How does a small helical protein grip a surface where greasy side chains sit among polar and acidic ones? That is the problem posed by this site on an Hpt domain-containing protein from a Rhodospirillaceae bacterium. Burying leucine, methionine and phenylalanine pays, but any polar group buried with them needs a partner. Every structure and binding outcome here is a prediction, with no measurement behind it.

Target: MAGFKGTGETIVPRIDRSVVESLIGMLGSDSVHAFIAEFLELAGSQRGLLEAAYQSGDNETLYRESHNLVSTAGNLGVKRTSRLADAVQVAVRLEDTEAIGPAVKALLTELDAMVDELPALIDEAVAA

Starting minibinder, 63 residues: PLSREEIFHILREFVIRLARRGGGAEAVKPFLYRLKEIARNEGNEEAEERIEELIEELEEMEQ

Co-folded model of the target and the binder:
């Protein structure tokens, strides 16, 4: 689900093209593909931890894994994932129990879409 | 656009965080050697040198 936007809200893009293009320019496209592949393995592991932690009420793991994902995804320009991870860590930190579920669900949904679509988005940035 | 230093900082932060998740330097070194080989094949000497320095840093952290 590609960050659907309601009226008057800013849609957060799945990638920050400026960050991705900078990485490609310095490291080369093959290195960025390798970097992204490693990130995707990490993100897949984190998805499983986040889902299990939510189902068991393990807020410490929810905070730890979402906090880590904010940084790792954000640094690589995987922007929507980073923003949704931030919503989870904020909800947990504030003990906003009504917000935790919706935030986790939104993040897991984006992680699934991002894993499927990120390689093609990198290819598009390389071709540009 | 990111500066050269910002790009290598991103790489460093990623591998340090990955190492800290329980695998240590040995878990991340195959990825770094792969990046070093790519850099070498492309003639990207600075990336090759920076990646080698990062590998050494990770090994020192485990001393």
């Amino acid at each position: 689900m590609a960050g659907f936007k309601g009226t008057g809200e800013t849609i957060v893009p799945r990638i920050d093209r400026s960050v991705v293009e900078s990485l490609i320019g310095m490291l080369g496209s093959d290195s960025v593909h390798a970097f992204i592949a490693e990130f995707l393995e990490l993100a897949g592991s984190q998805r499983g931890l986040l889902e299990a932690a939510y189902q068991s009420g393990d807020n410490e793991t929810l905070y730890r894994e979402s906090h880590n994902l904010v940084s790792t995804a954000g640094n690589l320009g995987v922007k929507r994932t980073s923003r949704l991870a931030d919503a989870v860590q904020v909800a947990v930190r504030l003990e906003d129990t009504e917000a935790i579920g919706p935030a986790v669900k939104a993040l897991l949904t984006e992680l699934d879409a991002m894993v499927d679509e990120l390689p093609a988005l990198i290819d598009e940035a390389v071709a540009a | 656009p990111l500066s050269r230093e910002e790009i290598f900082h991103i790489l460093r932060e990623f591998v340090i965080r990955l190492a800290r998740r329980g695998g240590g330097a040995e878990a991340v070194k195959p990825f770094l050697y792969r990046l070093k080989e790519i850099a070498r094949n492309e003639g990207n000497e600075e990336a090759e040198e920076r990646i080698e320095e990062l590998i050494e840093e990770l090994e020192e952290m485990e001393q």

The binder's first helix lays I7 against target S22, L23, M26 and L27, and F14 against target F35, E38, F39 and T72. Its second helix meets the target around S31. Each design makes two swaps in the incumbent, the best binder so far, and is compared with it.

Problem 1. Say we engineer R21Y and A39N into the binder. Predicted gain, loss, or no real change in binding?

Solution. A large loss. R21, in a binder loop, lies against target L42 and Q46 and forms a salt bridge with target E65. Neutral tyrosine gives these up for target N68. Binder N39 adds a hydrogen bond to target S31, which plausibly cannot repay the lost charge pair.

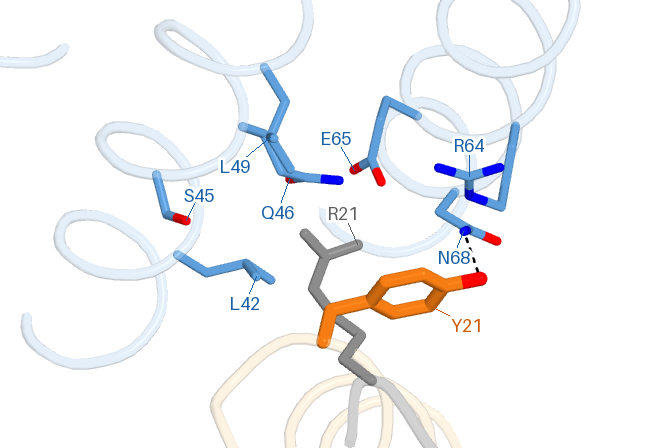
R21Y near target L42, Q46, E65 and N68, with the old side chain gray, the new one orange and target residues blue. In every panel, a dashed line is a polar contact in that particular model; the text goes by what most predictions agree on, which may be fewer bonds.

Problem 2. Is the P1H/L35I variant predicted to be a stronger binder?

Solution. No, far weaker. Binder position 1 only grazes the target either way. On the second helix, I35 keeps leucine's contact with target S31 and adds target F35. Nonpolar contacts on the first helix shift, some gained and some lost, without clearly explaining the drop.

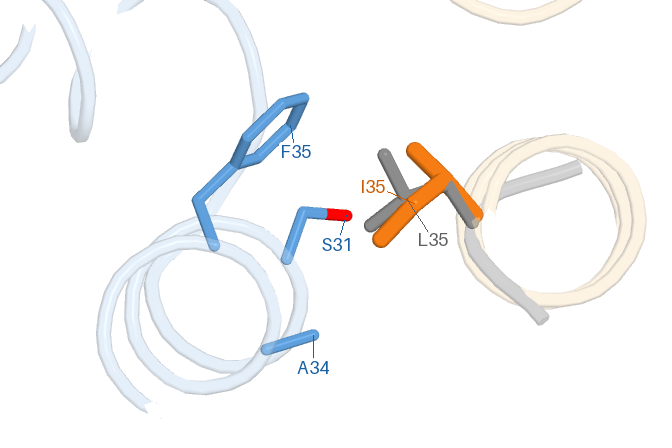
L35I beside target S31, A34 and F35.

Problem 3. Does P1H with R17T enhance modelled binding?

Solution. No, it reduces it sharply. R17, on the first helix, skims target N68, S71 and T72, while threonine settles against that T72. The contacts offer no cause. P1H is common to this design and the last, but is never tested alone.

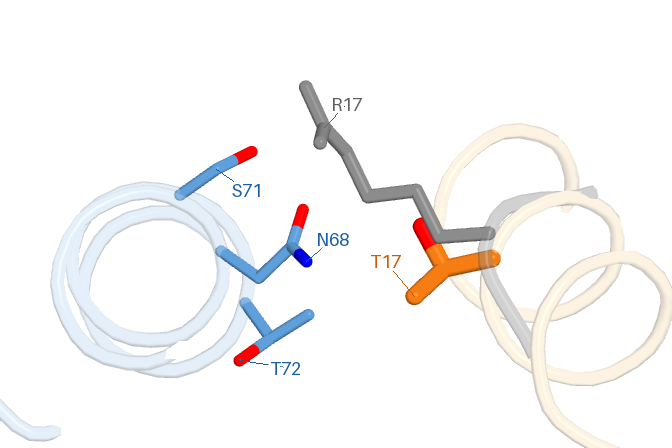
R17T near target N68, S71 and T72.

Problem 4. Do L2A and A47S make the binder bind better in the model?

Solution. No, much worse, and the variant cannot be placed reliably. L2, in the opening loop, covers target V19 and S22, while A47 on the third helix brushes target L27. Both swaps reduce nonpolar character, which may matter at these positions.

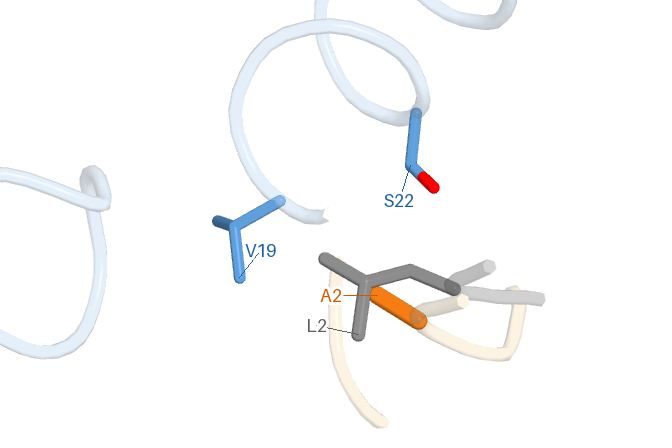
L2A near target V19 and S22.

Problem 5. Should we expect R4Y and L18M to boost binding?

Solution. No, expect a steep decline. Both first-helix positions keep their partners, Y4 at target M26 and M18 at target E38. Binder F8 loses target M26 and binder I10 loses target F35, although F14 gains target L76. The helix may be seated less well.

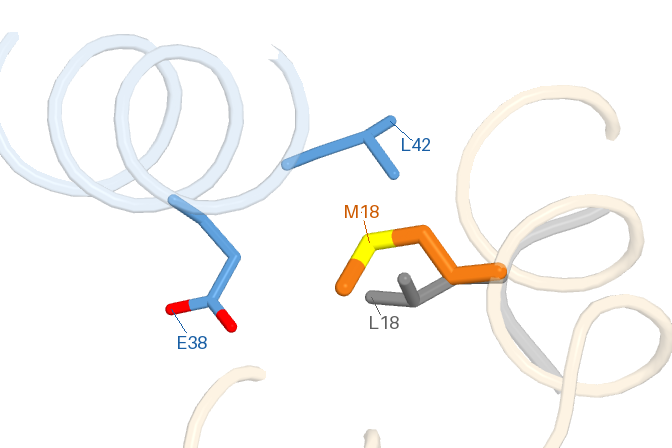
L18M beside target E38 and L42.

Problem 6. Say whether L2R with N44T hurts or helps predicted binding.

Solution. It hurts badly. R2 preserves leucine's contacts, including a backbone hydrogen bond to target S22. Binder loop residue N44 hydrogen-bonds to the backbone of target M26, whereas the shorter threonine merely brushes target L27. Binder E42 gains a backbone hydrogen bond at target D30 but presses against that like-charged residue. The lost N44 bond and the crowded acids are both plausible costs.

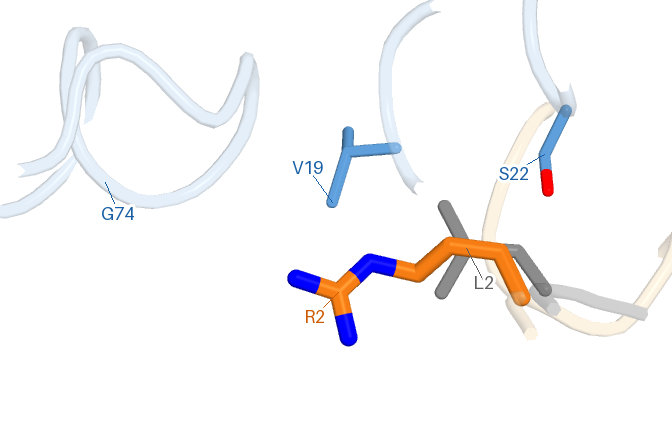
L2R near target V19, S22 and G74.

Problem 7. Say we introduce F14L and L35T. Is the prediction a gain, a loss, or no real change?

Solution. A large loss, with no trustworthy placement. Binder F14 nestles among target F35, E38, F39 and T72, and leucine lacks its broad ring. Threonine puts a smaller, polar group opposite target S31. Either could loosen the fit.

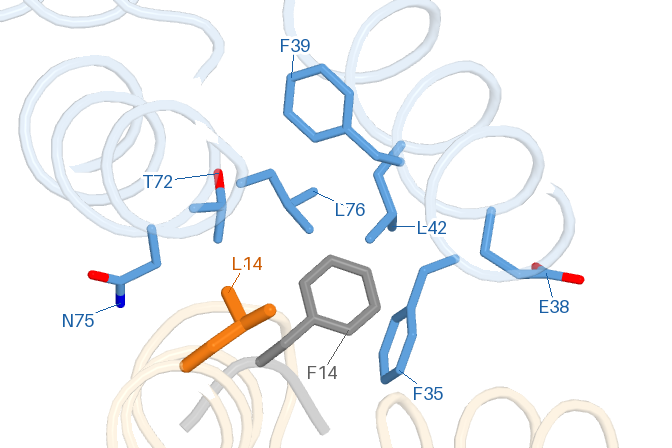
F14L among target F35, F39, T72 and their neighbors.

Problem 8. Is the P1S/F31Y variant a stronger binder by prediction?

Solution. No, it is much weaker, and its docking is uncertain. Binder P1 is peripheral, but F31 on the second helix rests against target F35 and E38. Tyrosine's hydroxyl may lack room or a partner there, though P1S could also contribute.

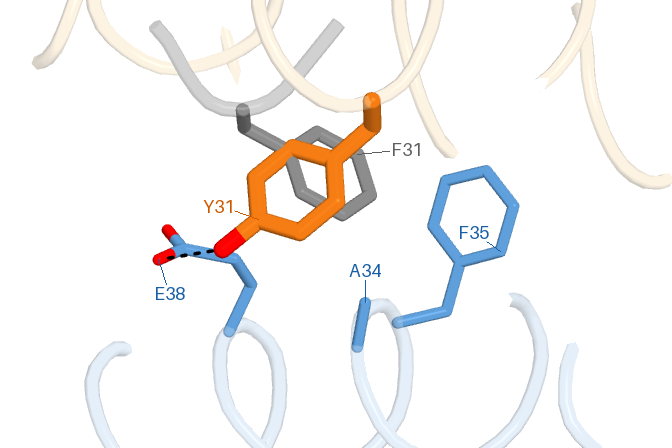
F31Y beside target A34, F35 and E38.

Problem 9. Does L2R with I7P enhance computed binding?

Solution. No, it reduces it greatly. R2 now makes no lasting contact. P7 retains target S22, L23 and M26 but loses target L27. Proline also lacks the backbone NH that a helix needs, so it may distort this stretch.

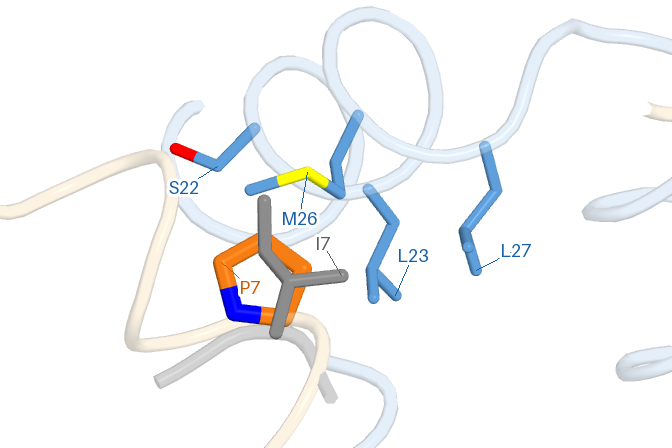
I7P facing target S22, L23, M26 and L27.

Problem 10. Do L11M and R34A improve predicted binding?

Solution. No, it falls a long way, and no dependable complex emerges. L11, on the first helix, touches target F35, and flexible methionine may fill that space less firmly. Binder R34 hardly reaches target A34, but removing it changes the binder's charge, so the blame stays unassigned.

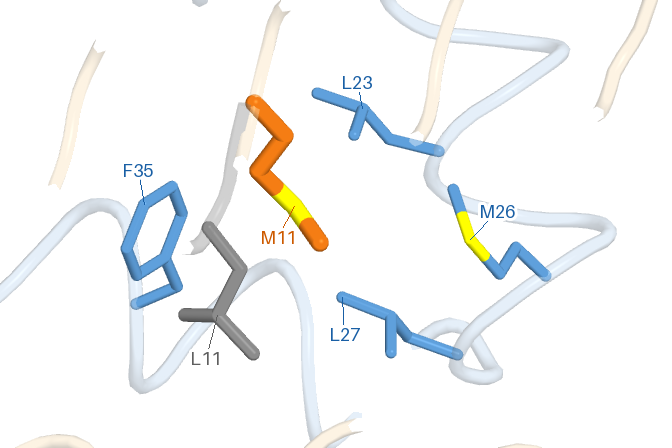
L11M near target L23, M26, L27 and F35.

Problem 11. Should we expect a boost from I7H and E42H?

Solution. No, expect a large decline, with the binding mode unresolved. Replacing binder E42 should ease repulsion from target D30. However, histidine at binder position 7 brings a polar ring to target L23, M26 and L27, a likely mismatch.

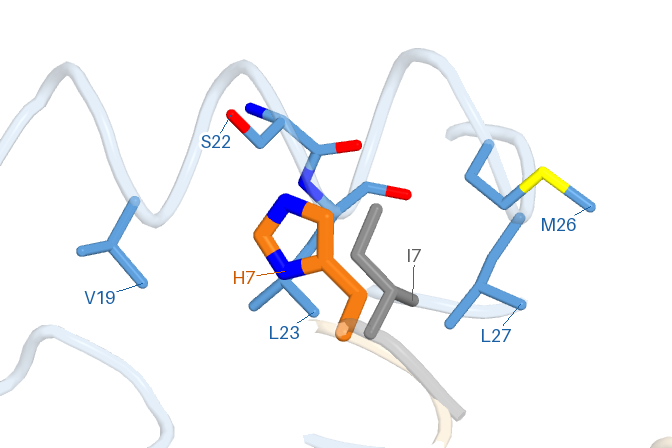
I7H laid onto the earlier design's pose, near target L23, M26 and L27.

Problem 12. Say whether I7Y with F31M hurts or helps binding in the model.

Solution. It hurts severely, again leaving the placement in doubt. Tyrosine may be too bulky for isoleucine's seat by target L23 and M26, and methionine removes the ring that meets target F35.

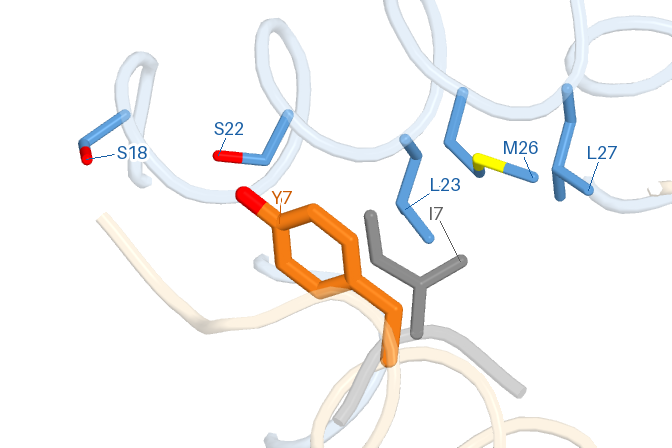
I7Y laid onto the earlier design's pose, near target S22, L23, M26 and L27.

Problem 13. Say we engineer in L2M and L35F. Predicted gain, loss, or no real change?

Solution. A large loss, without a credible docked structure. Both swaps stay nonpolar, so shape is the suspect. Methionine is unbranched where leucine meets target V19, and phenylalanine may crowd target S31.

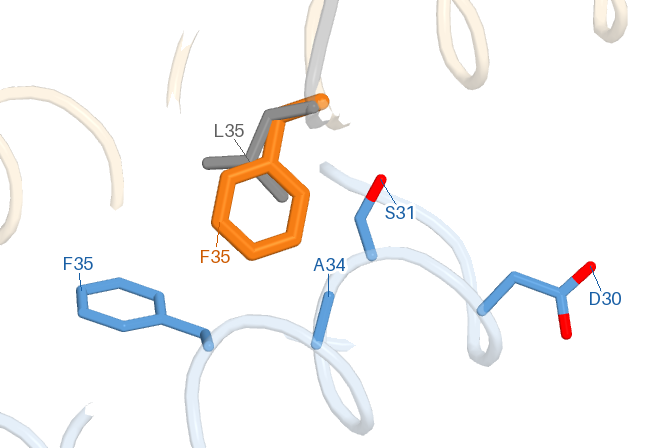
L35F laid onto the earlier design's pose, near target D30, S31, A34 and F35.

Problem 14. Is the L2N/R17Y variant predicted to be stronger?

Solution. No, far weaker. Y17 lies against target L42, N68 and T72 and hydrogen-bonds to target Q46 and N68. Meanwhile binder F14 loses target T72, and binder R21 loses target Q46. N2 hydrogen-bonds to target S22 but abandons target V19. The new bonds seem not to repay the lost packing.

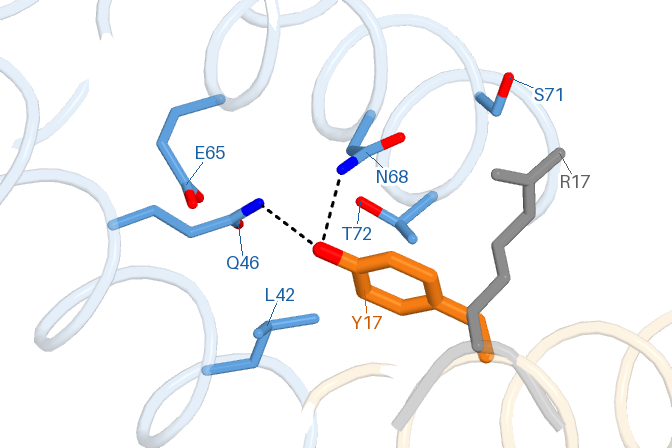
R17Y near target L42, Q46, N68 and T72.

Problem 15. Does I10R with L35I enhance predicted binding?

Solution. Yes, and this design replaces the starting binder as the incumbent. On the first helix, I10 touches target F35 and N75. Arginine leaves that F35, keeps N75, reaches target V19 and hydrogen-bonds to the backbone of target G74. Its long stem and polar tip suit such a mixed surface.

Binder I35 adds target F35, binder L11 gains target L23 and L27, and binder F14 gains target L76, while a few contacts lapse, including binder I7's with target L27. The same gains accompany L35I in Problem 2, which points toward R10 or the absence of P1H as the difference. Neither swap is tested alone.

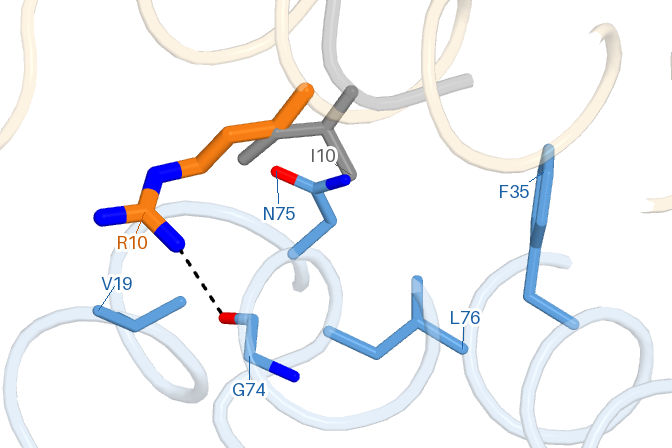
I10R near target V19, F35, G74, N75 and L76.

Problem 16. Do I7V and P30R make the new incumbent bind better in the model?

Solution. Yes, binding goes up, and both swaps are kept. The smaller valine still meets target S22, L23 and M26, and binder R4 gains a hydrogen bond to the backbone of target G25, perhaps through a closer approach. Binder position 30 has no persistent target contact before or after, but replacing proline may steady the second helix. The two effects cannot be separated.

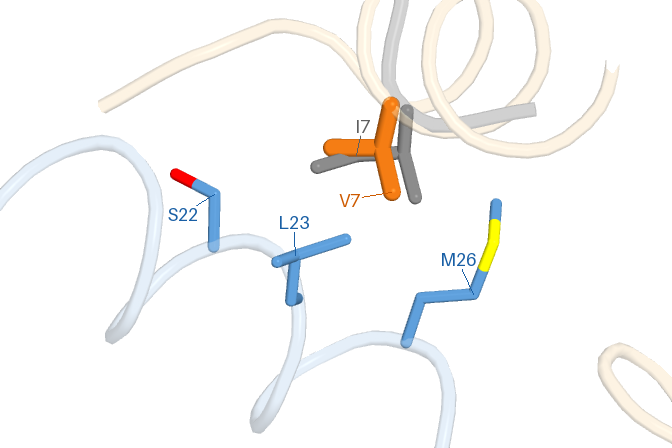
I7V facing target S22, L23 and M26.

The best design carries I7V, I10R, P30R and L35I. It is predicted to bind far better than the start, with a confidently modelled interface.

Final binder: PLSREEVFHRLREFVIRLARRGGGAEAVKRFLYRIKEIARNEGNEEAEERIEELIEELEEMEQ

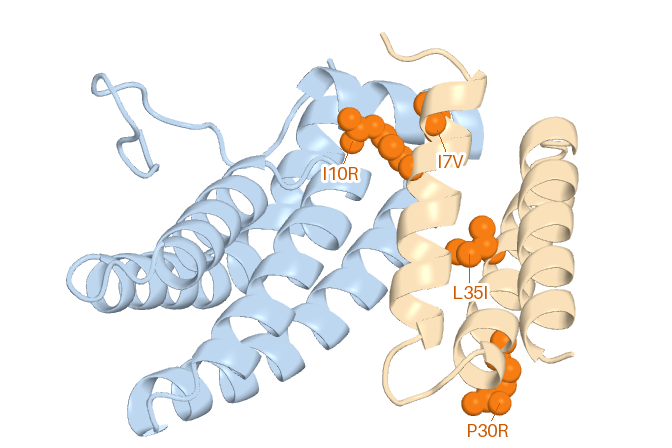
The final complex, with the target pale blue, the binder pale orange and side chains that differ from the start as orange spheres.

What does this target want? The swaps all come in pairs, so each preference is an inference. The predictions favor a closely fitted nonpolar center: a compact branched side chain at binder position 7 against target L23 and M26, leucine at 11, and phenylalanines at 14 and 31 around target F35. Leucine at binder position 2 covers target V19, and isoleucine at 35 reaches target S31 and F35.

Around that center they favor polar groups with definite partners. Binder R4, R10 and N44 bond to the target backbone at G25, G74 and M26, respectively. Binder R21 pairs with target E65, and in the final model binder R34 pairs with target E38 and binder R17 bonds to target S71.

The predictions discourage proline or rings at binder position 7, a polar or bulky residue at 35, replacing the phenylalanines at 14 and 31, and trading established packing or a salt bridge for new hydrogen bonds.